Q: The target is a nucleotidyltransferase domain-containing protein from Fusobacteriaceae, possibly just one domain of it: MFGLEKRSEEELRAILILHGVEKAVIFGSRGSKKYKKTSDIDIAVFGDFTSTEINLMRWDIEESRIIYFVDLVHFEKVTDEEFKKSILEGKEFKIY

The starting binder is this nanobody, numbered sequentially along its chain: QVQLQESGGGLVQAGGSLRLSCAASGNISSIKATGWYRQAPGKEREFVAAISRSGRTNYADSVKGRFTISRDNAKNTVYLQMNSLKPEDTAVYYCASPPNFYWGQGTQVTVSS

A: Every structure and every effect on binding described here is computed, with nothing measured.

Q: What happens with tryptophan in place of Ala33 and isoleucine in place of Gly35, both in the binder's CDR1?

A: The pair is predicted to diminish binding. In the starting design, Ala33 rests against Ile17 and Leu18 of a target helix, and Gly35 just grazes Leu18. The mutant has no reliable modelled pose. Added bulk may hold the binder off the helix, but this mutant cannot show which substitution matters. The starting design remains the incumbent, the best so far.

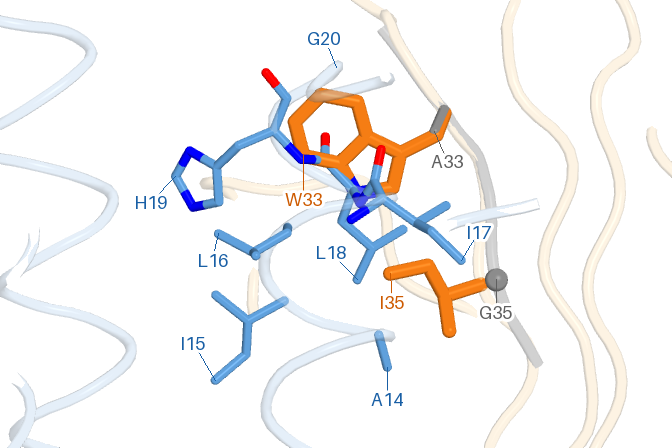
Tryptophan at 33 and isoleucine at 35 are overlaid on the earlier pose near target Ile17 and Leu18, with old side chains gray, new ones orange and target residues blue. The close-ups each come from a single predicted structure, whose polar contacts are dashed; some don't hold up in repeat predictions, and the text doesn't count them.

Q: What about leucine in place of Lys32, also in CDR1?

A: It is inferior by the score and is dropped. Lys32 lies against the target's His19 and Gly20 and forms a salt bridge with its Glu53. Leucine cannot be placed with confidence, but it has no charge to offer Glu53, which plausibly explains the loss.

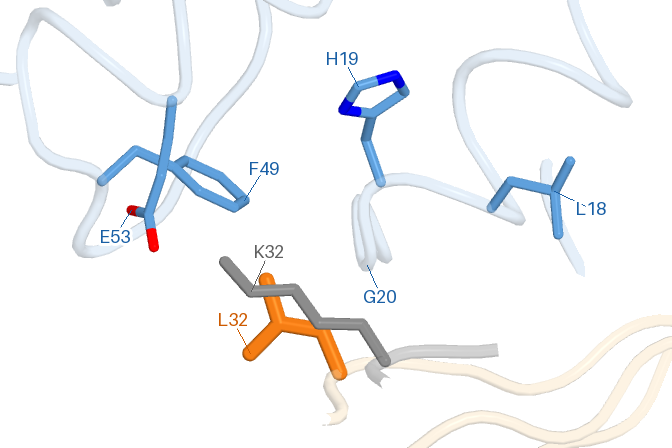
Leucine replaces Lys32 near target His19, Gly20 and Glu53.

Q: And lysine in place of Arg56, in CDR2?

A: That is predicted to be harmless, with no real gain, so the incumbent stays. Arg56 forms a salt bridge with the target's Glu22 and leans on its Tyr96. Lysine keeps the Tyr96 contact but loses the bridge, while the binder's Ser54 picks up a hydrogen bond to Glu22. One polar interaction may be making up for the other.

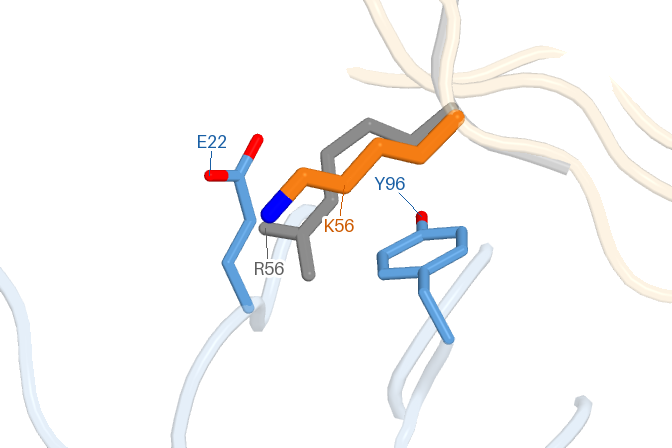
Lysine replaces Arg56 beside target Glu22 and Tyr96.

Q: How does tyrosine in place of Ala33 fare?

A: The prediction is that it is harmful, and it is not kept. Alanine's methyl group already reaches the target's Ile17 and Leu18, so there is probably little room for a ring. That is an inference, since the mutant's position on the target is uncertain.

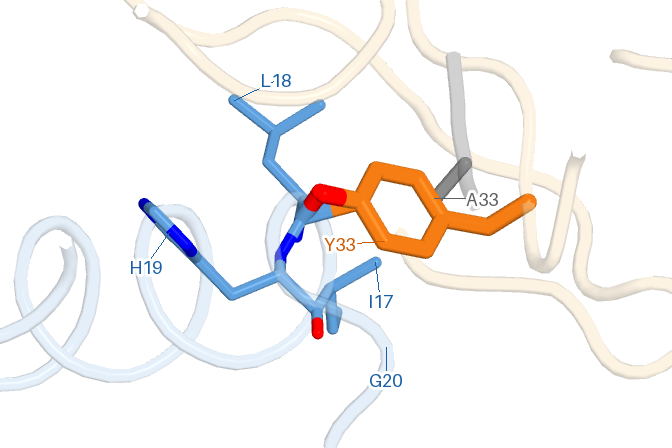
Tyrosine replaces Ala33 near target Ile17 and Leu18.

Q: And tryptophan in place of Ala33, by itself?

A: By the score, it is inferior to the incumbent, which stays. No dependable pose emerges to succeed alanine's fit against target Ile17 and Leu18. Tryptophan therefore does predicted harm without any change at 35, and both aromatic results suggest a tight space.

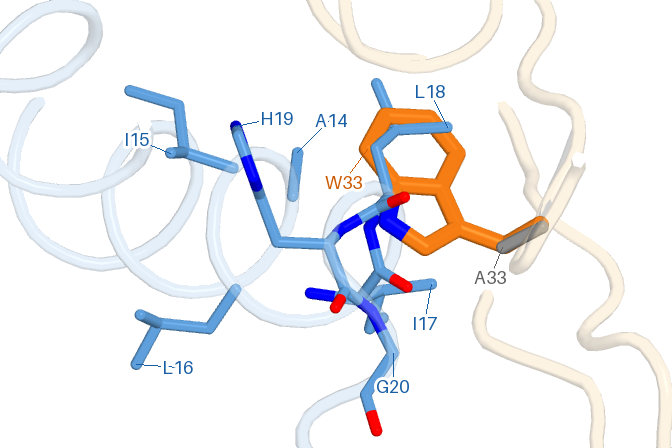
Tryptophan at 33 is overlaid on the earlier pose near target Ile17 and Leu18.

Q: What does tyrosine in place of Gly35 do?

A: It is predicted to diminish binding and is set aside. Glycine's faint contact with target Leu18 might look like a gap to fill, yet with tyrosine the complex cannot be modelled convincingly. The ring may crowd the helix or the binder's own neighbouring side chains.

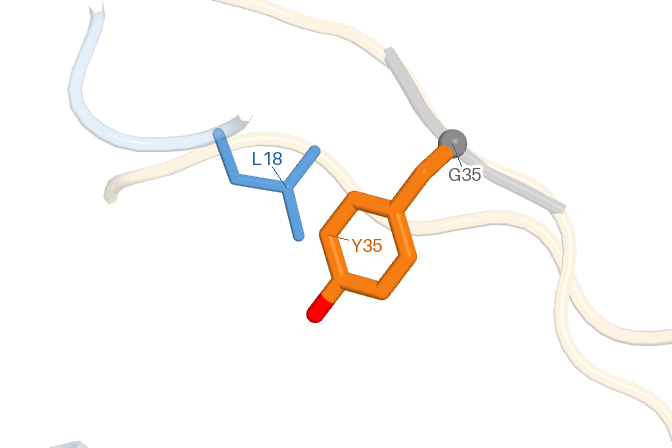
Tyrosine at 35 is overlaid on the earlier pose near target Leu18.

Q: What about leucine in place of Ser52, in CDR2?

A: This substitution is predicted to be harmful, so serine stays. Ser52 sits against Tyr96, the target's last residue. Leucine can pack well against an aromatic ring when it has space, but here it yields no trustworthy pose, perhaps because it is too large.

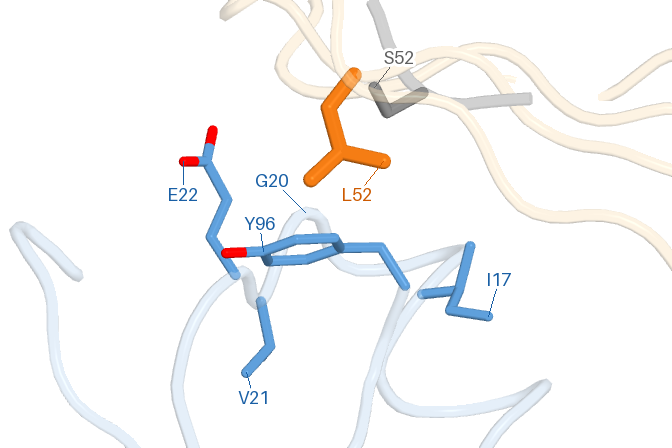
Leucine replaces Ser52 near target Ile17, Glu22 and Tyr96.

Q: And isoleucine in place of Ala50, in the same loop?

A: The mutant is inferior by the score and is discarded. Ala50 already makes a nonpolar contact with the target's Ile17. Isoleucine keeps that character but adds branched bulk, which may not fit; its contacts cannot be reliably assigned.

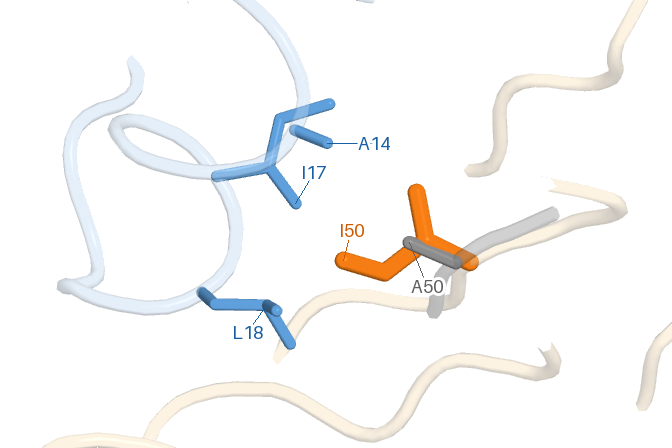
Isoleucine replaces Ala50 near target Ala14, Ile17 and Leu18.

Q: What comes of phenylalanine in place of Asn58, also in CDR2?

A: It is about level by the score, so the incumbent holds. Asn58 touches target Ile17 and hydrogen-bonds to the backbone of Ile95. Phenylalanine gives up that bond and spreads over the target's Arg13, Ala14 and Ile17. Elsewhere in the binder, Ala50 gains contact with Leu18 and Ser52 loses Tyr96. A ring fits here, but its packing seems only to repay what is lost.

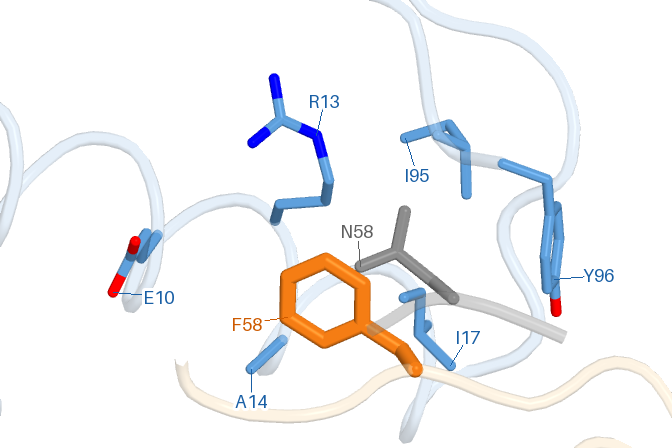
Phenylalanine replaces Asn58 among target Arg13, Ala14, Ile17 and Ile95.

Q: What about leucine in place of Gly35 together with tyrosine in place of Asn58?

A: Together they are predicted to diminish binding, and the pair is not adopted. Gly35 brushes target Leu18 and Asn58 meets Ile17 and Ile95, but the mutant's arrangement is too uncertain to say what replaces those contacts. The earlier result at 35 casts suspicion on leucine, without isolating it.

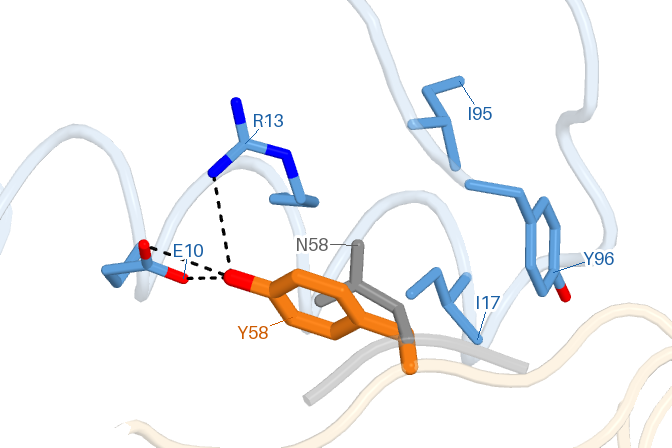
Tyrosine replaces Asn58 near target Glu10, Arg13, Ile17, Ile95 and Tyr96.

Q: And tyrosine in place of Asn58 alone?

A: It is predicted to boost binding greatly, and this mutant becomes the incumbent. In exchange for asparagine's bond to the Ile95 backbone, tyrosine lies against the target's Arg13, Ile17 and Tyr96 and hydrogen-bonds to Glu10. The binder's Asp61 is no longer close to the like-charged Glu10, though Ser52 loses its contact with Tyr96.

Phenylalanine gives no gain here, so the hydroxyl probably matters, through its hydrogen bond or the way it seats the ring. The comparison also points to leucine at 35 as the source of the preceding pair's loss.

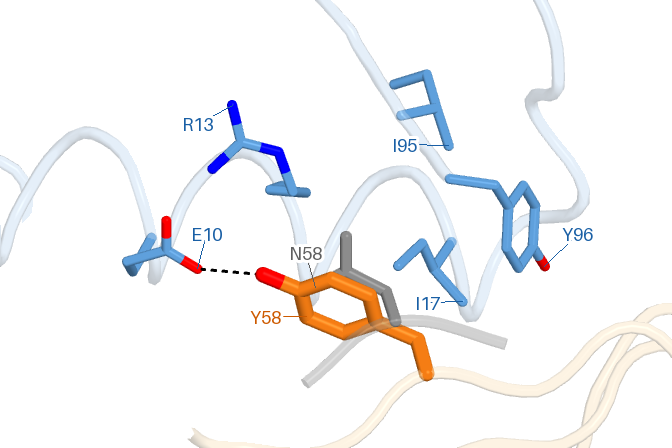
Tyrosine replaces Asn58 among target Glu10, Arg13, Ile17 and Tyr96.

Q: What does threonine in place of Ser54, in CDR2, do?

A: It is predicted to be helpful and joins Tyr58 in the incumbent. Serine and threonine both only skim the target's Glu22, so the contacts do not explain the gain. Threonine keeps the hydroxyl, and its branching might steady the loop.

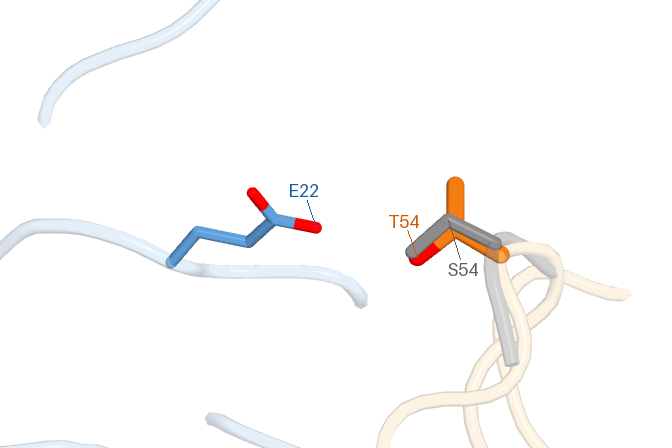
Threonine replaces Ser54 near target Glu22.

Q: What about leucine in place of Thr57, in CDR2, with asparagine in place of Pro98, in CDR3?

A: This mutant is superior by the score, and both substitutions are carried forward. Position 57 has only marginal contact with target Tyr96 before and after. Pro98 presses against target Leu18 and His19, whereas asparagine scarcely reaches Leu18, and the binder's Phe101 loses its contacts with Leu18 and Asp60.

The gains come in the binder's framework: Glu44 meets target Arg7, Arg45 forms a salt bridge with Glu11, and Phe47 reaches Ile17. The binder may be settling a little differently on the helix, but neither substitution can be credited alone.

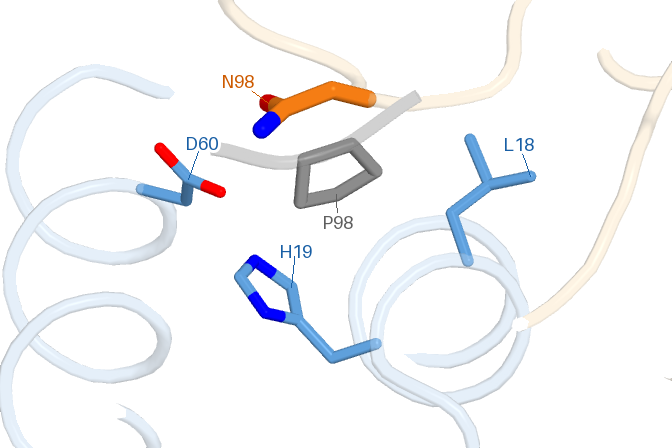
Asparagine replaces Pro98 near target Leu18, His19 and Asp60.

Q: How does asparagine in place of Ser52 fare?

A: It is predicted to be very harmful and is rejected. In the incumbent, Ser52 is back against the target's Tyr96; with asparagine, no credible pose is found. Since polar asparagine and nonpolar leucine both lose out, size seems a likelier limit than polarity.

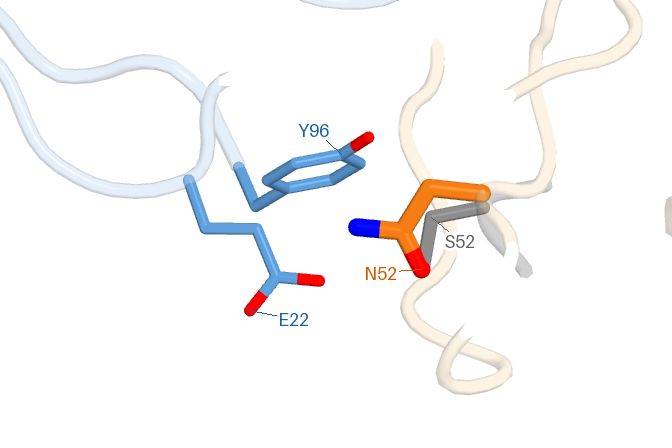
Asparagine at 52 is overlaid on the earlier pose near target Glu22 and Tyr96.

Q: And serine in place of Ala50 with glycine in place of Ala96, in the binder's CDR3?

A: By the score this pair is far inferior, so both alanines stay. In the incumbent, Ala50 lightly touches target Ile17 and Ala96 lightly touches Leu18, and the mutant cannot be confidently positioned. Such faint contacts hardly explain so large a loss. Serine adds polarity beside a nonpolar patch and glycine may loosen the base of CDR3, but their effects cannot be separated.

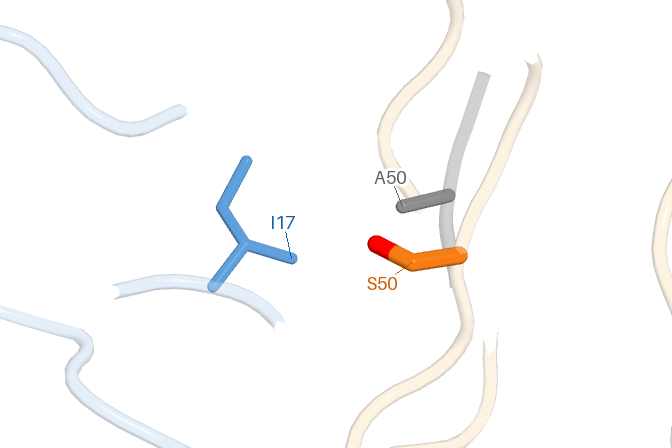
Serine replaces Ala50 near target Ile17.

Q: What happens with lysine in place of Thr54 and glycine in place of Arg56?

A: They are predicted to diminish binding sharply, and neither is kept. In the incumbent, Thr54 now hydrogen-bonds to target Glu22, while Arg56 forms a salt bridge with it and lies against Tyr96. Lys54 touches Glu22 without making either bond, and Gly56 hardly reaches Tyr96. The binder's Pro99 also loses contact with target His19 and Asp60.

Unlike the earlier mutant with lysine at 56, this one has neither a polar bond from these positions to Glu22 nor a side chain at 56 to cover Tyr96. That may explain the difference, though the blame cannot be divided.

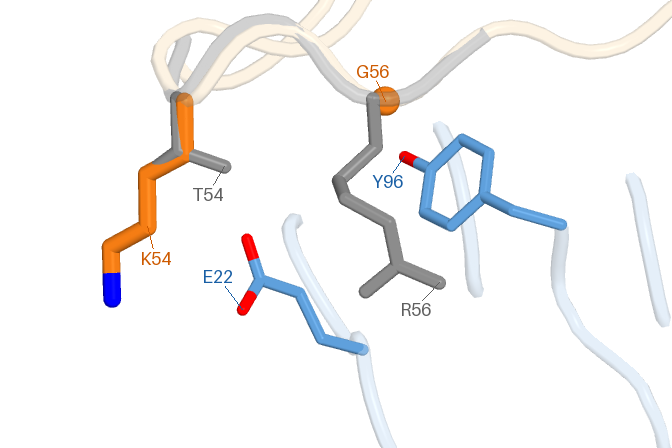
Lysine replaces Thr54 and glycine replaces Arg56 beside target Glu22 and Tyr96.

Q: Which design is best overall?

A: The incumbent carrying Thr54, Leu57, Tyr58 and Asn98, which is far superior to the start by the score and has a confidently predicted interface. Its sequence is: QVQLQESGGGLVQAGGSLRLSCAASGNISSIKATGWYRQAPGKEREFVAAISRTGRLYYADSVKGRFTISRDNAKNTVYLQMNSLKPEDTAVYYCASNPNFYWGQGTQVTVSS

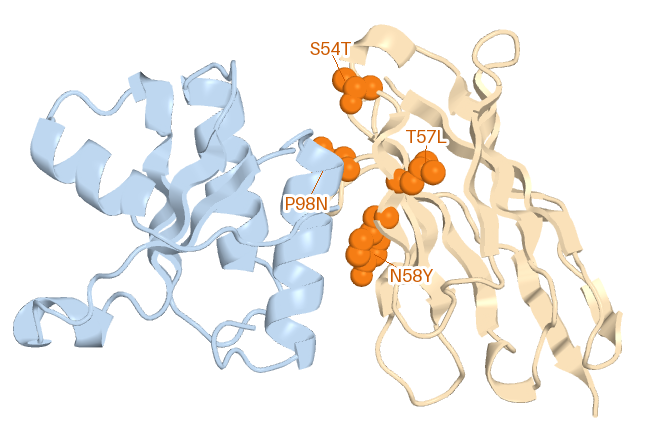
The final complex shows the target in pale blue and the binder in pale orange, with side chains that differ from the start as orange spheres.

Q: What does this target want from a binder?

A: The predictions favor a close fit over the target's helical Ala14, Ile17 and Leu18, supplied by the binder's small Ala33 and aromatic Tyr37 and Phe47. The clearest gain is tyrosine at 58, against target Arg13, Ile17 and Tyr96, although its hydrogen bond to Glu10 is not seen in the final model.

Around that patch, they favor complementary charges and hydrogen bonds: the binder's Lys32 for target Glu53, and Thr54 with a long, positive side chain at 56 for Glu22 and Tyr96. In the final model, the binder's Glu44 also pairs with Arg7 and Arg65, Arg45 pairs with Glu11, and Pro99 rests on His19 and Asp60, though none of these three is tested by substitution. Leu57 and Asn98 are supported only as a pair.

They disfavor larger side chains at binder positions 33, 35, 50 and 52, trading Lys32 for leucine, changing Ala50 and Ala96 together to serine and glycine, and giving up both polar bonds to the target's Glu22.